User: The target is a DUF6848 domain-containing protein from unclassified Bacillota.

Target sequence: MAEELKKDAGEKQQDVGQAQIEQWKARYGKVYALEGEELTVYCRKPGRAEMARFAKELQRDLYRASWNLLVACRLHPDVAVLQQISEEKPGVILSLAGELAELSGANTAFLSRAL

Starting nanobody: QVQLVESGGGLVQAGGSLRLSCAASGRTSSIKAAGWFRQAPGKEREIVGAILLRSGITYYADSVRGRVTISRDYAQNTVYLQMNSLKPEDTAVYYCAADRRRIMDLDGLGDDYAYWGQGTQVTVSS

Structure prediction before any mutation:
Amino acid sequence: MAEELKKDAGEKQQDVGQAQIEQWKARYGKVYALEGEELTVYCRKPGRAEMARFAKELQRDLYRASWNLLVACRLHPDVAVLQQISEEKPGVILSLAGELAELSGANTAFLSRAL
Amino acid sequence: QVQLVESGGGLVQAGGSLRLSCAASGRTSSIKAAGWFRQAPGKEREIVGAILLRSGITYYADSVRGRVTISRDYAQNTVYLQMNSLKPEDTAVYYCAADRRRIMDLDGLGDDYAYWGQGTQVTVSS
Repeated sequence: MAEELKKDAGEKQQDVGQAQIEQWKARYGKVYALEGEELTVYCRKPGRAEMARFAKELQRDLYRASWNLLVACRLHPDVAVLQQISEEKPGVILSLAGELAELSGANTAFLSRAL
Repeated sequence: QVQLVESGGGLVQAGGSLRLSCAASGRTSSIKAAGWFRQAPGKEREIVGAILLRSGITYYADSVRGRVTISRDYAQNTVYLQMNSLKPEDTAVYYCAADRRRIMDLDGLGDDYAYWGQGTQVTVSS
């Protein structure tokens, strides 16, 4: 029962198969899966350009900076799915972007200063 | 501060099975992801598989896919690696790794995992 409930939650994200992951690894190198509250986002690590834009935008609008970083680096799901989550549970976007930024060396002090 | 201890390694004949355990202690509630890695003498460490602990989503390397399964026991703060149809090529030291972030590192080296166990030897004889 508990495993079936977790499988159901995972099945919302189930359409990423091992073959797709290998294709992304071949094309982009390092690939990561970020577990959000309602979904799992597959992504590549933010590069210098993405992090520079993130740092610049973060000073003005944390949410916009977070959204742009996540969209720029995501491989799955489609942006439309992220848009739906953004409208229903916008805090998930902030969480995922924070984890994504930490992959490239940002830390909680960086985010704390923006707040 | 999390400590990981692997167990269950040993000598097994080709075609056999073995179950490895990774027991976590300390601030285990902070662990959100885990992985199994292996390193044979003279080779680079490589991923065997990984799991996101909340969702149960898993990844397995091509070299072991279909032959291994990662599972977890929340009550015991333990992650398992079940290995079946073992081959001499599976001989290696097997390491458990874990992280506070809800992230699977799908790269073969696992450099982004923060916590590592000491390793357990698996030897598969022909």

Expert: All structures and binding effects discussed here are predictions, not measurements.

User: What does L106A do to the binder?

Expert: It scores far below the starting design, which remains the baseline. In CDR3, L106 rests against target I21, V31, Y32 and Y42, while its backbone hydrogen-bonds to K25 and V31. The alanine variant cannot be placed reliably, probably because a methyl group leaves this hydrophobic patch unfilled.

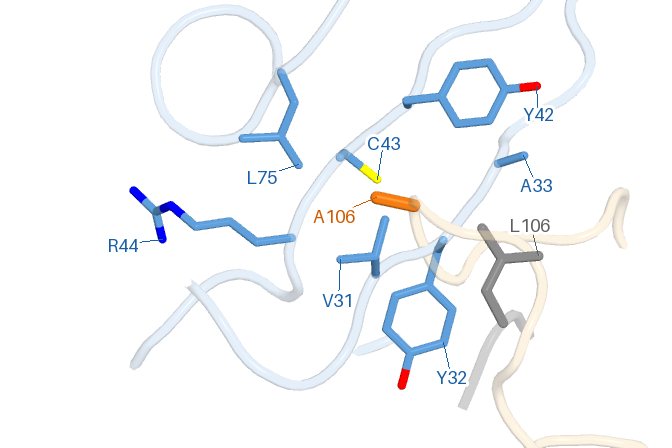
L106A overlaid on the earlier pose, with the old side chain gray, the new one orange, and target residues including V31, Y32 and Y42 blue. Each close-up shows one of several predicted models, with close polar atoms joined by dashes; the description keeps to bonds found in a majority of the models.

User: What about Y59P+I103L?

Expert: The calculation strongly disfavors the pair. Y59 in CDR2 touches target I21 and hydrogen-bonds to E22 and K25, and I103 in CDR3 lies against target Y32, L34 and L103. No dependable complex emerges after the change. Proline removes the ring and hydroxyl and constrains the backbone, making it a plausible cause, but neither mutation is isolated.

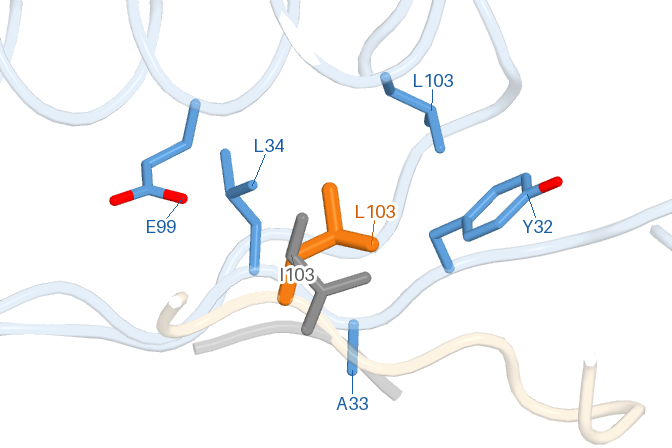
I103L beside target Y32, L34 and L103.

User: How does L53Y fare?

Expert: It scores above the baseline and is carried forward. Leucine at this CDR2 position has no persistent target contact, and tyrosine only grazes target E35. Elsewhere, binder R102 gains a salt bridge to E35, while binder I103 loses contact with target Y32 and L103. The benefit may therefore be indirect, through a shift in the loops.

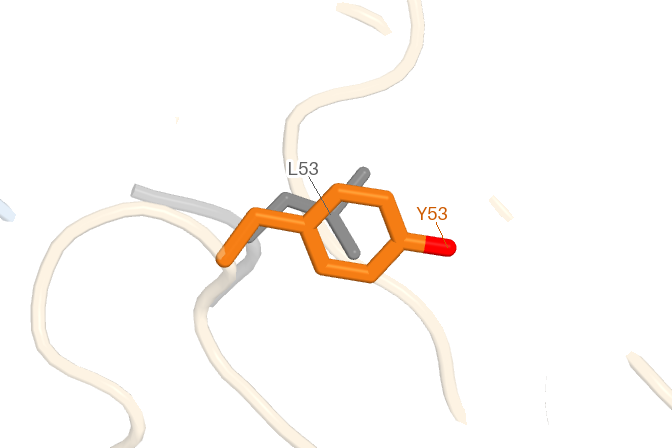
L53Y, with no target residue near enough to draw.

User: And I103V+G108M?

Expert: This CDR3 pair is computed to be favorable, and both mutations join the baseline. V103 keeps isoleucine's contact with target L34 and regains Y32, so the smaller branched side chain seems to fit. Position 108 makes no lasting target contact as either glycine or methionine. This step cannot divide the credit between them.

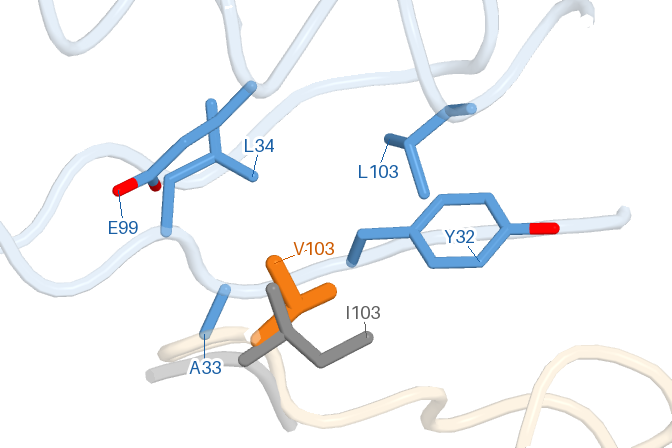
I103V with target Y32, A33 and L34.

User: What happens with I57W?

Expert: It scores far below the baseline. I57 in CDR2 sits against target Q14 and T40, and with tryptophan the binder has no trustworthy placement. The broad indole ring may be too large for that space.

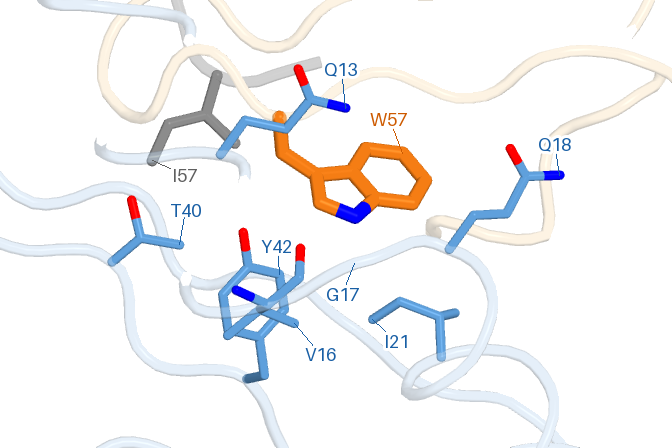
I57W near target Q18, I21, T40 and Y42.

User: What does L106F do?

Expert: The calculation favors it, making it the new baseline. Leucine by this stage leans on target V31 and Y42. Phenylalanine also reaches I21, Y32 and A33 and preserves the backbone hydrogen bonds to K25 and V31, suggesting that its ring fills the hydrophobic patch more fully.

Binder S55 also settles against target E35. In exchange, binder M104 and D107 stop resting on target A33 and K30, respectively, and binder D112 loses its hydrogen bond to target Y32.

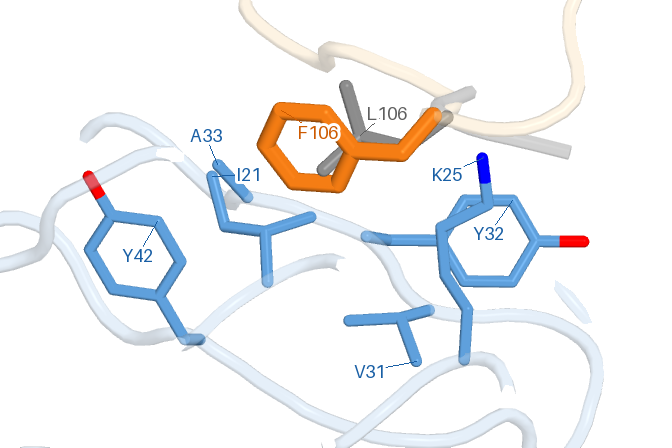
L106F among target I21, V31, Y32, A33 and Y42.

User: How about D107N+M108G?

Expert: Together they are computed to be strongly unfavorable. In CDR3, D107 forms a salt bridge with target K25, whereas neutral N107 touches target K30 and hydrogen-bonds to the V31 backbone. Position 108 has no stable target contact before or after. The cause could be the lost charge, the return to glycine, or both.

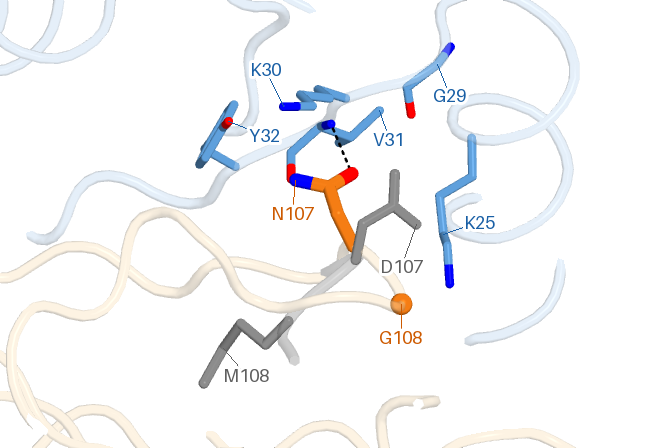
D107N+M108G with target K25, K30 and V31.

User: And D107N alone?

Expert: It scores about level with the baseline, so D107 stays. Asparagine again trades the salt bridge with target K25 for contacts with K30 and the V31 backbone, apparently an even exchange. That points to M108G as the source of the previous loss, at least alongside N107. Target contacts do not explain why, though glycine may make the loop too flexible.

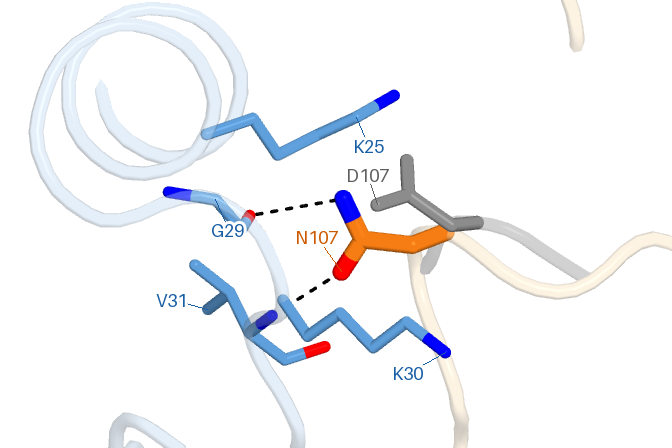
D107N beside target K25, G29, K30 and V31.

User: What about D107N+L109V?

Expert: The pair is computed to be roughly neutral and is not kept. N107 gives up the salt bridge, touches target K30, and hydrogen-bonds to the backbones of G29 and V31. Neither leucine nor valine at CDR3 position 109 steadily engages the target, which may be why the shorter side chain is tolerated.

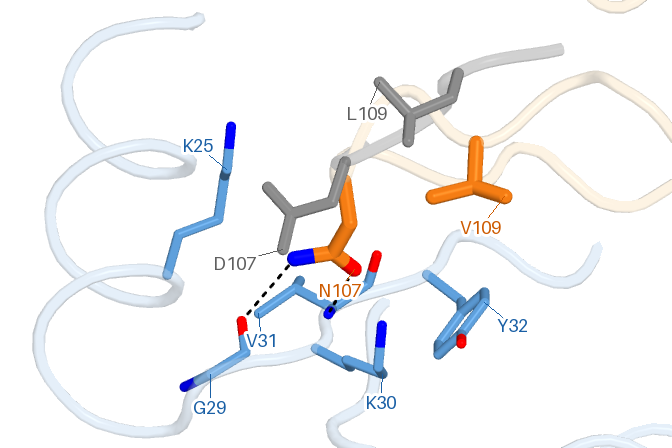
D107N+L109V near target G29, K30 and V31.

User: What does reverting with Y53L do?

Expert: The calculation shows no real preference, and Y53 remains. Both residues merely brush target E35. Tyrosine's earlier advantage does not reappear now that CDR3 has changed, so its effect seems to depend on the surrounding sequence.

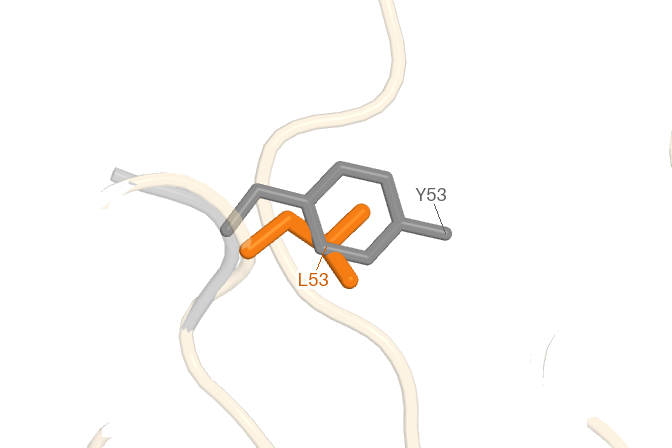
Y53L, with no target residue within drawing range.

User: How does R54Y+F106K fare?

Expert: It is heavily disfavored by the calculation. R54 in CDR2 lies along target E35, G36 and E37, with hydrogen bonds to E35 and the G36 backbone, while binder F106 covers the hydrophobic patch. The variant has no reliable binding geometry. Removing a positive charge near glutamates and placing one among nonpolar residues could each be costly, and this step cannot separate them.

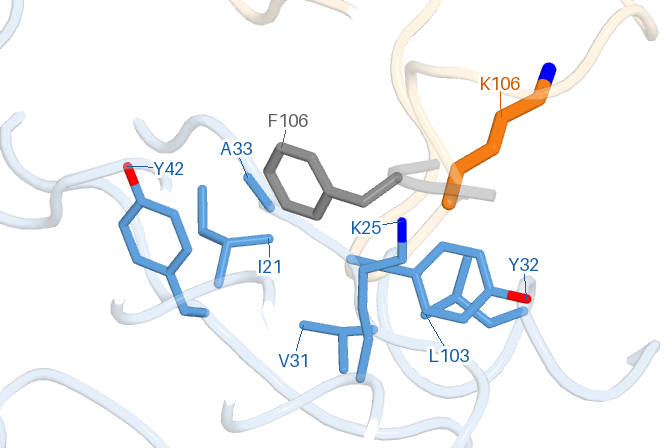
F106K overlaid on the earlier pose, with target I21, V31, Y32 and Y42.

User: And D111I?

Expert: That scores below the baseline. D111 in CDR3 has no regular target partner, and isoleucine only skims target Y32, while binder I57 picks up a contact with target Q14. These small additions do not account for the decline.

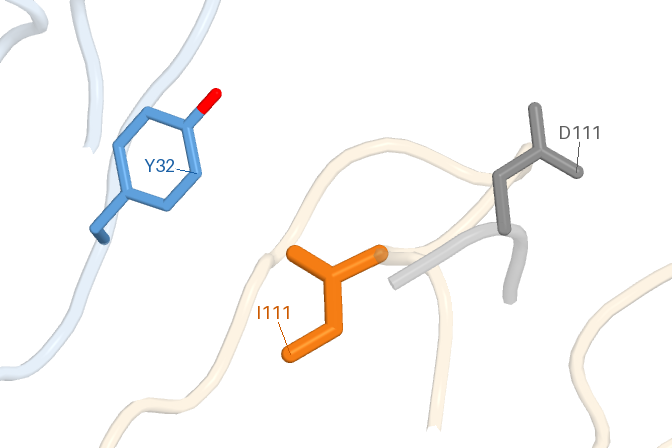
D111I near target Y32, with the old binder overlaid on the new pose.

User: What happens with D105I?

Expert: It is computed to be highly unfavorable. D105 in CDR3 rests against target Y32, and the isoleucine variant yields no convincing complex. Its binder neighbors M104 and F106 pair backbone to backbone with a target strand, so a branched, nonpolar residue between them might disturb that alignment.

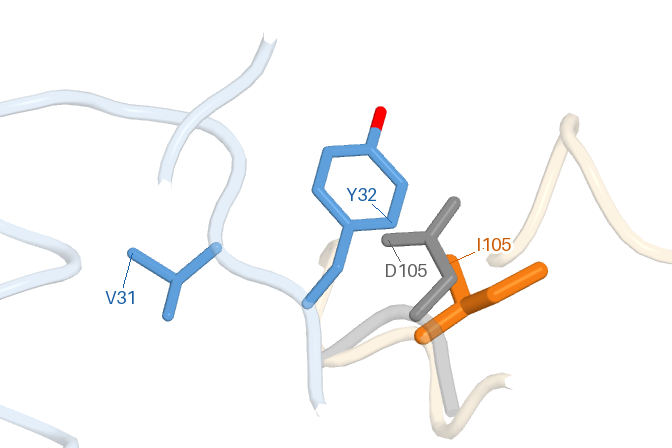
D105I beside target V31 and Y32.

User: What about Y53S?

Expert: Serine is disfavored by the calculation. Like tyrosine, it makes only glancing contact with target E35, so the contacts offer no explanation. Since leucine is tolerated in this same baseline, a larger hydrophobic side chain may help support CDR2 itself.

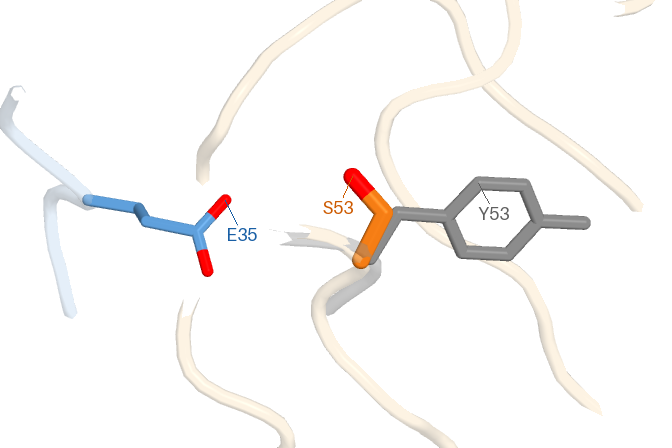
Y53S with target E35.

User: How does Y53L+D107N do?

Expert: It scores about the same as the baseline, which is retained. L53 grazes target E35 as tyrosine does, and N107 replaces the salt bridge to target K25 with a contact on K30. Each mutation is near neutral alone, and they remain so together.

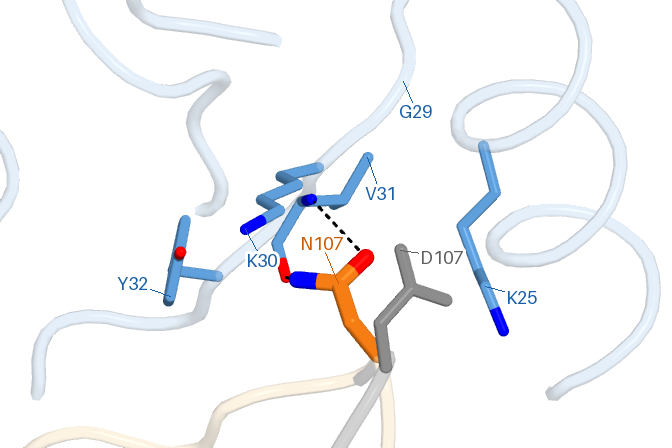
D107N near target K25, K30 and V31.

User: And R54Q+M104I?

Expert: This combination scores far below the baseline. Q54 still touches target E35 and hydrogen-bonds to it and to the G36 and E37 backbones, but it lacks arginine's charge and close fit over G36 and E37. In CDR3, I104 keeps methionine's backbone pairing with target A33. Lost charge or awkward branching at 104 could be responsible, but neither mutation is tested alone.

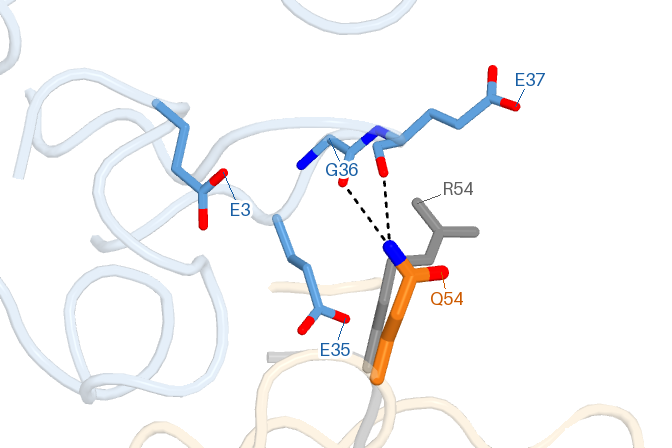
R54Q beside target E35, G36 and E37.

User: What does I57Y do?

Expert: The calculation disfavors it by a wide margin. I57 sits against target T40, and the tyrosine variant cannot be positioned with confidence. Taken with I57W, this suggests that the site has little room for a large aromatic ring.

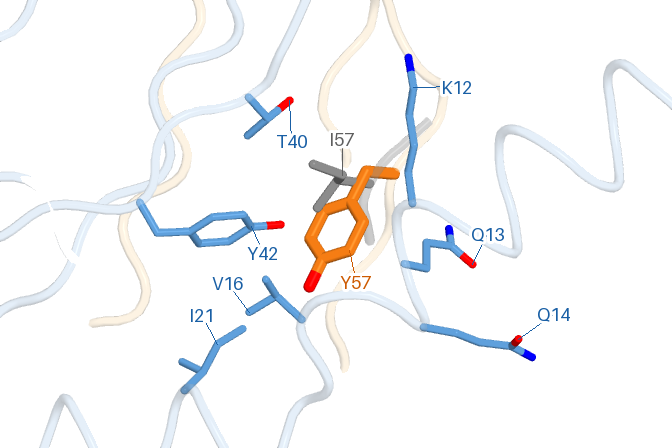
I57Y near target Q14, I21, T40 and Y42.

User: How about R54I?

Expert: It is computed to be unfavorable. Isoleucine retains the contact and backbone hydrogen bond with target E35 but lets go of G36 and E37. Binder R102 also loses its salt bridge to E35, although binder I57 and D107 gain contacts with target Q14 and K30, respectively. Arginine's length and positive charge probably suit this acidic stretch better.

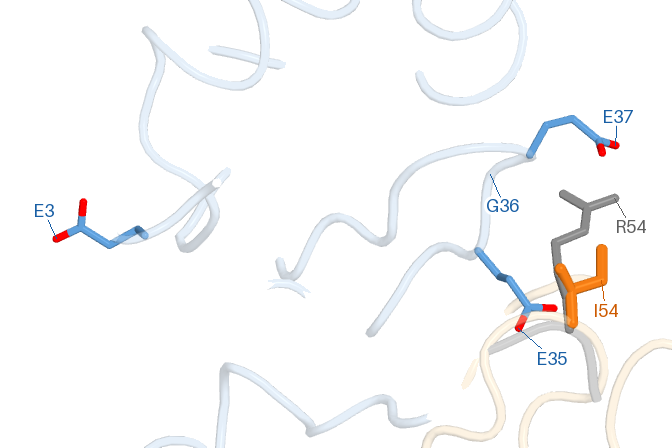
R54I with target E35, G36 and E37.

User: Which design is best overall?

Expert: The one carrying L53Y+I103V+L106F+G108M. It scores far above the start, and its interface is predicted with moderate confidence.

Final nanobody: QVQLVESGGGLVQAGGSLRLSCAASGRTSSIKAAGWFRQAPGKEREIVGAILYRSGITYYADSVRGRVTISRDYAQNTVYLQMNSLKPEDTAVYYCAADRRRVMDFDMLGDDYAYWGQGTQVTVSS

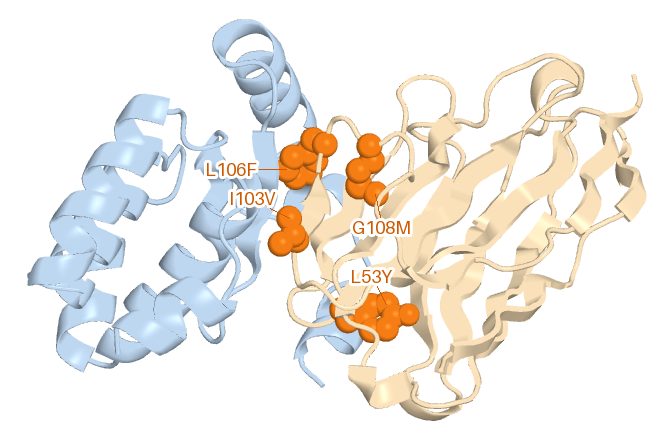
The final complex, with the target pale blue, the binder pale orange, and side chains that differ from the start as orange spheres.

User: What does this target want from a binder?

Expert: The predictions favor a CDR3 whose backbone at 102, 104 and 106 pairs with target E35, A33 and V31. Binder position 106 needs a large hydrophobic side chain for the patch around target I21, Y32 and Y42, with phenylalanine ahead of leucine and alanine far behind. Beside it, binder valine fits at 103, aspartate is much preferred to isoleucine at 105, and 107 accepts aspartate or asparagine.

In CDR2, the favored design has the long, positive R54 along target E35 to E37, the compact I57 against target T40, and Y59 hydrogen-bonding to the target helix at E22 and K25. Binder positions with little target contact also appear to matter: tyrosine or leucine suits 53, and methionine suits 108.

The predictions argue against large aromatics at binder position 57, isoleucine at 54, 105 or 111, serine at 53 and, probably, glycine at 108. Y59P and F106K are chemically suspect too, although each is tested only alongside another mutation.